How can a binder grip a surface that offers mostly nonpolar side chains and bare backbone? It has to fit the first closely enough to displace water while giving the second hydrogen-bond partners. That is the problem at this site on a VOC domain-containing protein from Streptomycetaceae, where helices, strands and loops meet.

Target sequence: MITALDHVQLAAPPGTEPLLRAFYGDVLQMAEIAKPAPLADTGGCWFAADGGRVRIYLGIEEGFRPTHKAHPGLAVSEIDEFATRLGELGALVVWDETLPPSRRFYTQDPVGNLLEFVESAPQS

Starting nanobody: QVQLQESGGGLVQAGGSLRLSCAASGRTSIIAVLGWFRQAPGKEREFVATIYRRFGVTYYTDSVKGRFTISRDNAKNTVYLQMNSLKPDDTAVYYCAARRHIFGAYSDADYYEYWGQGTQVTVSS

A model of the two together, with the target as the first chain:
Amino acid sequence: MITALDHVQLAAPPGTEPLLRAFYGDVLQMAEIAKPAPLADTGGCWFAADGGRVRIYLGIEEGFRPTHKAHPGLAVSEIDEFATRLGELGALVVWDETLPPSRRFYTQDPVGNLLEFVESAPQS
Amino acid sequence: QVQLQESGGGLVQAGGSLRLSCAASGRTSIIAVLGWFRQAPGKEREFVATIYRRFGVTYYTDSVKGRFTISRDNAKNTVYLQMNSLKPDDTAVYYCAARRHIFGAYSDADYYEYWGQGTQVTVSS
């Protein structure tokens, strides 16, 4: 029985870890997490949010090319402030209003992986 | 509008050093990435070095690693290229370039929206 989404694996070119850390760590404010010892030498970097419940793994792939369509969708709170901050840091912000009342936008990480951010329901 | 102006080029003996400067003016707050490209006579323009302005992350083409250093001075809106151990093969016109977005290959000139006029560097043997 599948019980949860454990992680999303994305790929990146060799040598891009510093850029990925700047984006996923500083821009998205995710925490870098240690790779298990058997994988310590394989390059890449792993990130978590929401107390470890959201995990994105960036793995190194020779000849990496981003896809046009495949991407993770990530729920975010305060989506307007989130989108504004990403734009100020040089990330692309493309709003998609085709599914009201759902609010969402797309961006790309520095190596071209598509990411989607979807507004979480507010708690008042 | 962003304007870029290079300076610091000239003639230098092999093994010598030069420091290039790129002064940015206009709406400089929109710049996310700055870089240096070069073009030798009869050759295509090639990537040299880049710096992600907010992150401080840098990349270099292999032929200049260990000899060239890109850096910036935020107070002056200026990017530098320190070029040490210069070789005759480094002779080229050096261009400063800038772009608004962090995505896209750092070495692909097609992602750079703003370009300086270029400064000549000549390395004699």

Every structure and outcome here is a computer prediction of binding, and none has been measured. Residues are numbered sequentially along each chain, without an antibody numbering scheme. All substitutions are in the binder's CDR loops, and each trial is compared with the parent, the best design so far.

## Trial 1: H101Y

What happens when tyrosine replaces His101 in CDR3? H101Y is predicted to be very damaging. Histidine only grazes target Gly90 and Leu92, and the variant has no reliable bound position. Such light contacts do not explain so large a loss.

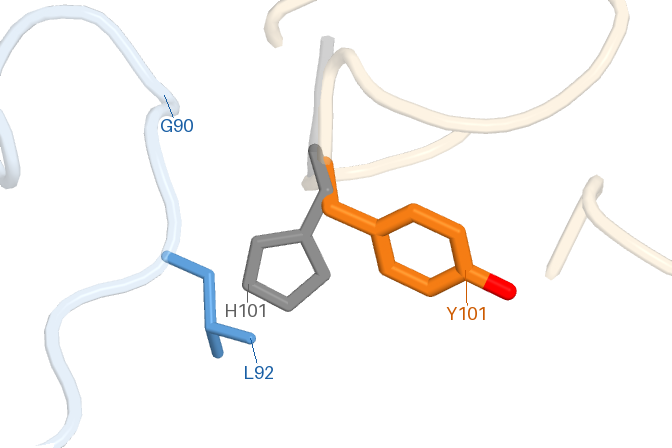
H101Y laid onto the parent's pose, with the old side chain gray, the new one orange, and target Gly90 and Leu92 blue. The close-ups each come from a single predicted structure, whose polar contacts are dashed; only those that persist from model to model count as bonds in the text.

## Trial 2: A32N and I102M

How do asparagine in CDR1 and methionine in CDR3 fare together? With A32N and I102M, the binder is predicted to bind much more weakly. In the parent, Ala32 skims target Gly90, while Ile102 lies against target Phe23, Gly90 and Ala91 and forms a backbone-to-backbone hydrogen bond with Gly90. The variant cannot be placed with confidence, and either substitution could be responsible.

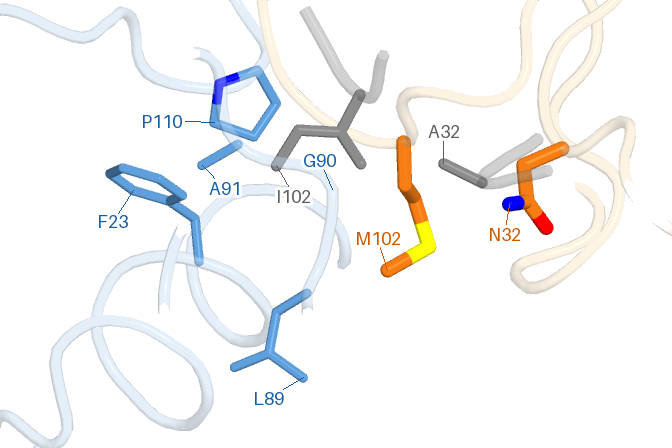
I102M and A32N beside target Phe23, Leu89, Gly90, Ala91 and Pro110.

## Trial 3: Y52W

What does a larger ring do at position 52 in CDR2? Y52W is predicted to be damaging. Tyr52 rests on the target's helical Leu19, whereas the variant's placement is uncertain. Tryptophan's double ring may be too broad for this spot.

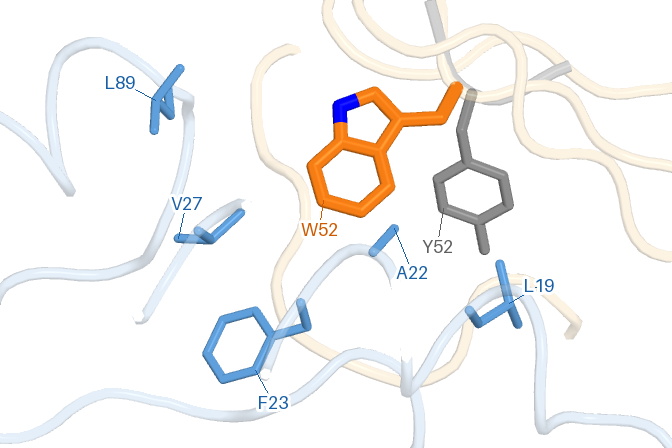
Y52W with target Leu19, Ala22, Phe23, Val27 and Leu89.

## Trial 4: F103H

Can histidine stand in for Phe103 in CDR3? F103H is predicted to be severely damaging. Phenylalanine covers target Leu92 and Gln108, and no dependable complex emerges with histidine. A smaller, more polar ring is probably a poorer partner for the leucine.

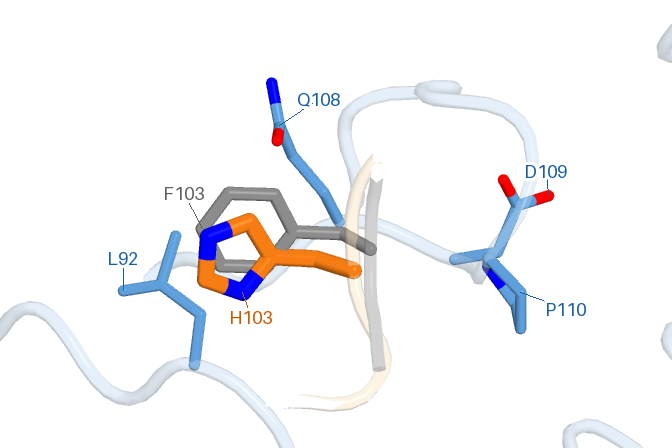
F103H with target Leu92, Gln108, Asp109 and Pro110.

## Trial 5: I102W

What does tryptophan do in place of Ile102? The I102W variant is predicted to bind more tightly and becomes the parent. Trp102 retains the contacts with target Phe23, Gly90 and Ala91, including the backbone hydrogen bond. It also reaches target Leu89 and Pro110 and hydrogen-bonds to the backbone of Gln108. Its indole ring seems to suit this patch by combining a wide nonpolar face with an NH donor.

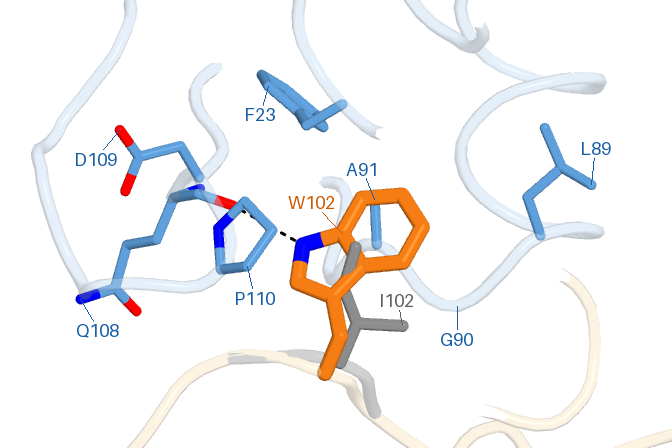
I102W among target Phe23, Leu89, Gly90, Ala91, Gln108 and Pro110.

## Trial 6: Y59N and F103R

Can polar side chains replace two aromatic ones? Y59N with F103R is predicted to be highly damaging. In the parent, Tyr59 of CDR2 touches target Leu19 and hydrogen-bonds to the backbone of Gly15, while Phe103 covers target Leu92 and Gln108. The variant finds no convincing fit, perhaps because both leucines lose an aromatic partner, though the two effects cannot be separated.

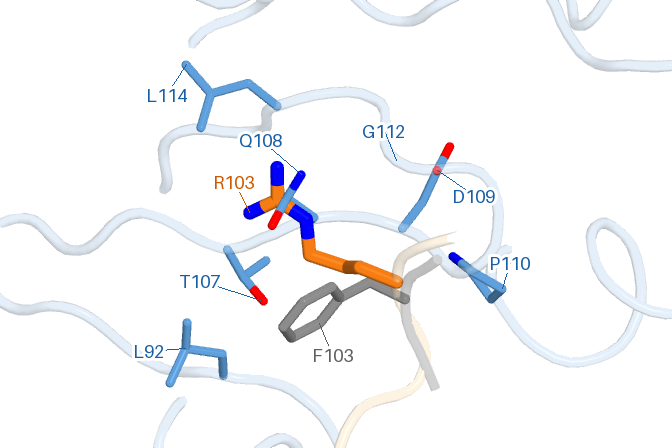
F103R laid onto the parent's pose, near target Leu92, Gln108, Asp109 and Pro110.

## Trial 7: H101S

How does a small polar residue fare at position 101? The H101S variant is predicted to bind far more weakly. In this parent His101 leans on target Leu92, but with serine the binding arrangement is unresolved. Serine is probably too short to supply that contact.

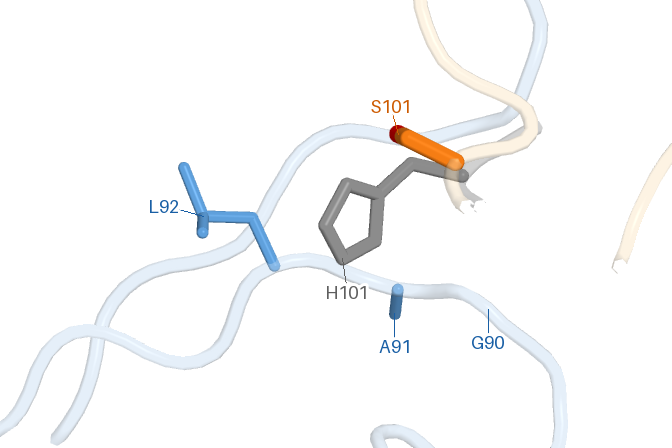
H101S beside target Gly90, Ala91 and Leu92.

## Trial 8: F55L and W102Y

What follows from smaller side chains at positions 55 and 102? F55L with W102Y is predicted to be damaging. In CDR2, Leu55 keeps phenylalanine's contact with target Ala22 and trades Val27 for Pro110. Tyr102 still bonds to the backbone of target Gln108 and now touches Asp109, but it loses Leu89 and the hydrogen bond to Gly90. Those losses may matter, although neither substitution is tested alone.

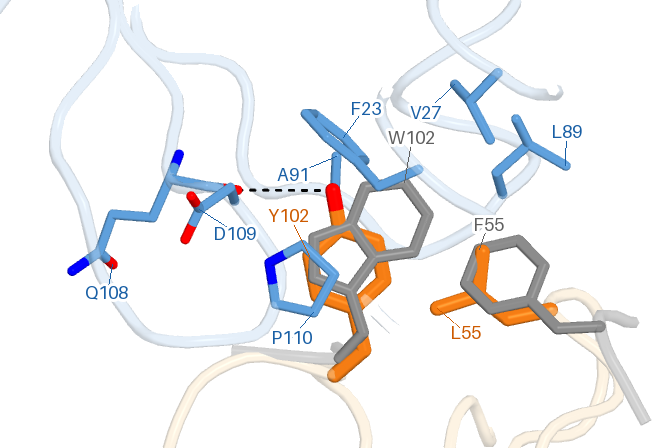
W102Y and F55L with target Phe23, Val27, Leu89, Gln108, Asp109 and Pro110.

## Trial 9: G104L

What does adding a side chain at Gly104 do? G104L is predicted to be very damaging. This CDR3 glycine forms a backbone hydrogen bond with target Pro110 in the starting design but only brushes it in the parent. The leucine variant has no trustworthy placement, possibly because the loop needs glycine's small size or backbone freedom.

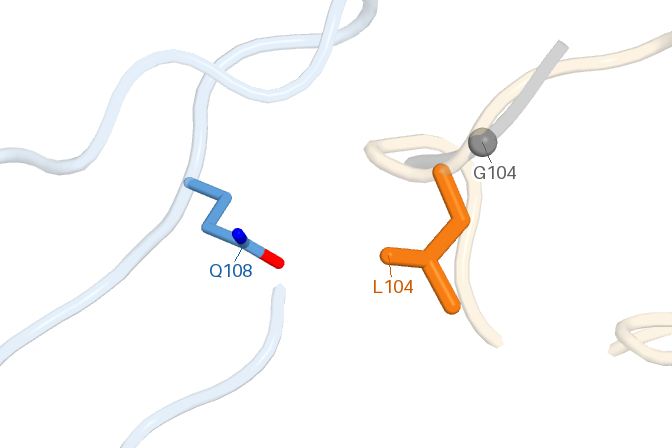
G104L beside target Gln108.

## Trial 10: Y59R and F103M

Can long, flexible side chains serve at positions 59 and 103? With Y59R and F103M, the binder is predicted to bind much more weakly. The parent's Tyr59 meets target Gly15 and Leu19, and its Phe103 meets target Leu92 and Gln108, but the variant's contacts cannot be assigned reliably. Rigid rings may fit better at one or both positions.

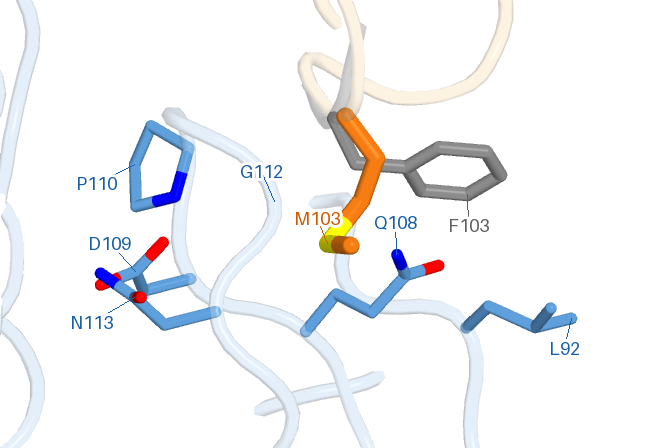
F103M laid onto the parent's pose, near target Leu92, Gln108, Asp109 and Pro110.

## Trial 11: H101Y

How does tyrosine at position 101 fare next to Trp102? H101Y is now predicted to be strongly advantageous and is carried forward. Where histidine rests on target Leu92, the longer tyrosine spans both Ala91 and Leu92. The only difference from the trial 1 variant is Trp102, which may hold the loop where tyrosine can use this surface. A substitution's value can depend on its neighbor.

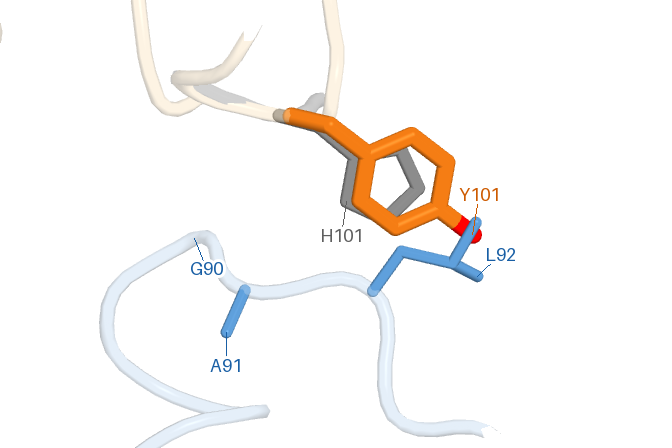
H101Y beside target Gly90, Ala91 and Leu92.

## Trial 12: W102I and A105F

What if isoleucine returns to position 102 and a ring is added later in CDR3? W102I with A105F is predicted to be severely damaging. Ile102 gives up target Val27 and Leu89, both reached by Trp102 in this parent, and the hydrogen bond to target Gln108. Binder Tyr101 also loses target Ala91. Phe105 touches target Pro13, where alanine has no lasting contact, and binder Arg54 gains a bond to the backbone of target Glu88, but these additions apparently do not compensate.

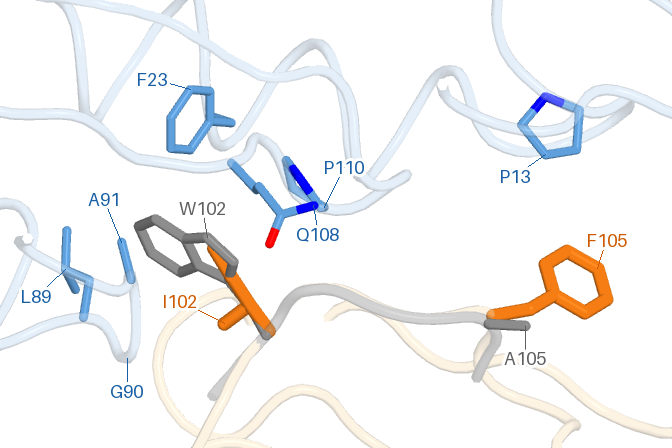
W102I and A105F with target Pro13, Phe23, Leu89, Ala91 and Gln108.

## Trial 13: R54H and F55L

How do histidine and leucine fare side by side in CDR2? With R54H and F55L, the binder is predicted to bind more tightly, and both pass into the parent. His54 keeps arginine's contact with target Leu89 and adds a hydrogen bond to the backbone of Glu88. Leu55 stays on target Ala22 but leaves Val27. The new bond may outweigh the lost packing, though the credit belongs to the pair.

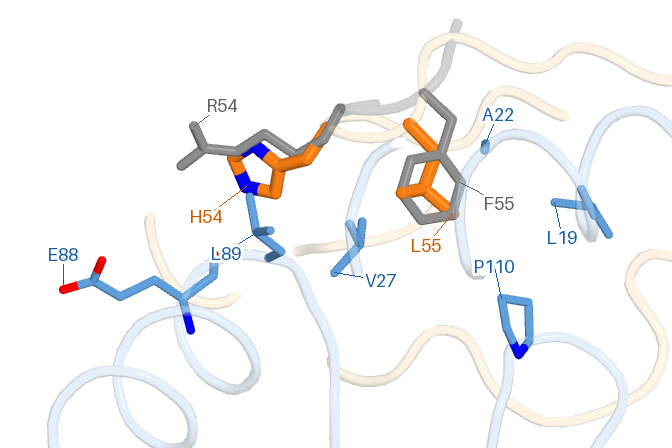
F55L and R54H with target Ala22, Val27, Glu88 and Leu89.

## Trial 14: Y52L

Can leucine take the place of Tyr52? The Y52L variant is predicted to bind far more weakly. Leucine scarcely reaches target Leu19, on which tyrosine rests. Elsewhere, binder Tyr59 loses its bond to target Gly15, and binder Trp102 loses target Val27. Together with trial 3, this suggests that tyrosine's particular size and shape help seat the wider interface.

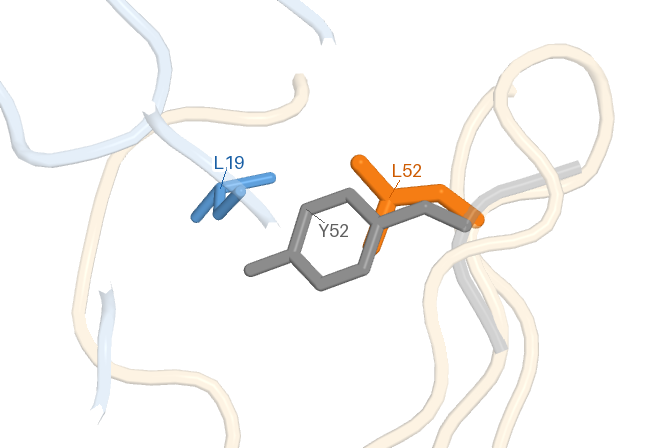
Y52L beside target Leu19.

## Trial 15: L55Y

What does tyrosine do at position 55? L55Y is predicted to be highly damaging. Tyr55 keeps target Ala22 and adds Leu19 and Val27, but binder His54 loses its bond to target Glu88. A ring here may shift the loop away from that backbone, so more packing need not mean a better fit.

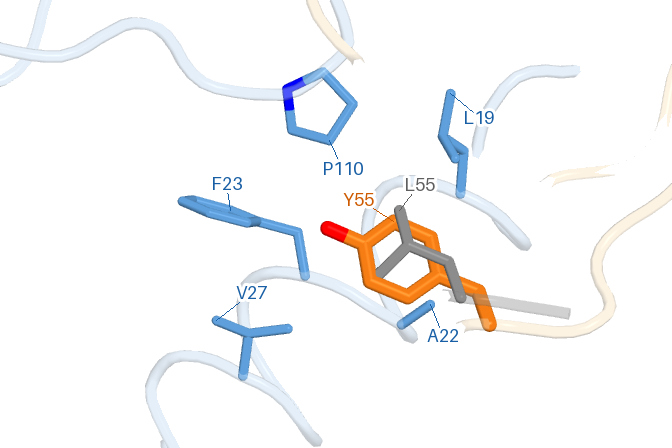
L55Y with target Leu19, Ala22, Phe23, Val27 and Pro110.

## Trial 16: H54L and W102Q

What happens with leucine at position 54 and glutamine at 102? With H54L and W102Q, the binder is predicted to bind much more weakly. The parent's His54 bonds to target Glu88 and its Trp102 covers a broad nonpolar patch, whereas the variant has no clear bound position. Leucine's side chain cannot hydrogen-bond and glutamine lacks indole's surface, so either could contribute.

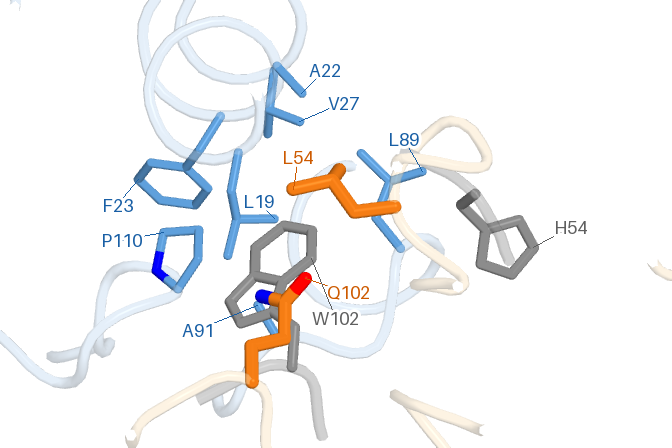
W102Q and H54L with target Phe23, Val27, Leu89, Ala91 and Pro110.

## Trial 17: A32G and W102I

How does glycine in CDR1 combine with isoleucine at position 102? A32G with W102I is predicted to be very damaging. Gly32 loses alanine's faint contact with target Leu89 and Gly90, and Ile102 again lacks target Val27, Leu89 and the bond to Gln108. Binder His54 loses its bond to target Glu88, and binder Tyr101 leaves target Ala91. The resemblance to trial 12 points toward W102I without isolating it.

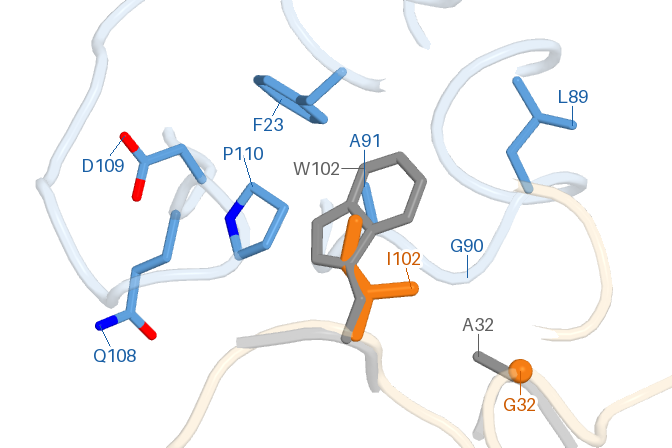
W102I and A32G with target Phe23, Leu89, Gly90, Ala91 and Gln108.

## What this target wants

The best design carries R54H, F55L, H101Y and I102W. Its interface is modelled with confidence, and it is predicted to bind far more tightly than the starting nanobody.

Final sequence: QVQLQESGGGLVQAGGSLRLSCAASGRTSIIAVLGWFRQAPGKEREFVATIYRHLGVTYYTDSVKGRFTISRDNAKNTVYLQMNSLKPDDTAVYYCAARRYWFGAYSDADYYEYWGQGTQVTVSS

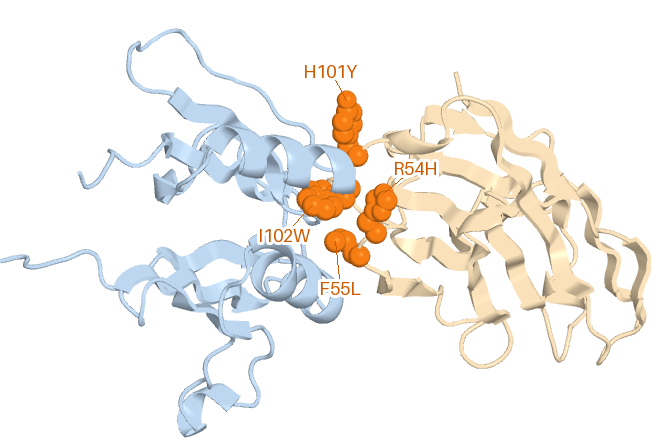
The final complex, with the target pale blue, the binder pale orange and the side chains that differ from the start as orange spheres.

In CDR3, the predictions favor a run of aromatic residues. Trp102 spreads over the patch around target Phe23, Leu89 and Pro110 while hydrogen-bonding to the backbones of Gly90 and Gln108. Tyr101 covers target Ala91 and Leu92, and is favored only with Trp102 beside it. Phe103 supplies a nonpolar ring against target Leu92 and Gln108.

In CDR2, they favor Tyr52 and Tyr59 around target Leu19, with Tyr59 bonding to the backbone of target Gly15. Binder Val57, never varied, adds contact with target Pro18 and Leu19. His54 and Leu55 are favored as a pair, offering a hydrogen bond to the backbone of target Glu88 and a modest nonpolar contact with Ala22.

The predictions argue against shrinking the binder's CDR3 aromatics, replacing Tyr52 with leucine or tryptophan, placing tyrosine at 55, or adding bulk at Gly104. Overall, they favor close nonpolar packing that preserves the hydrogen bonds to the target's backbone.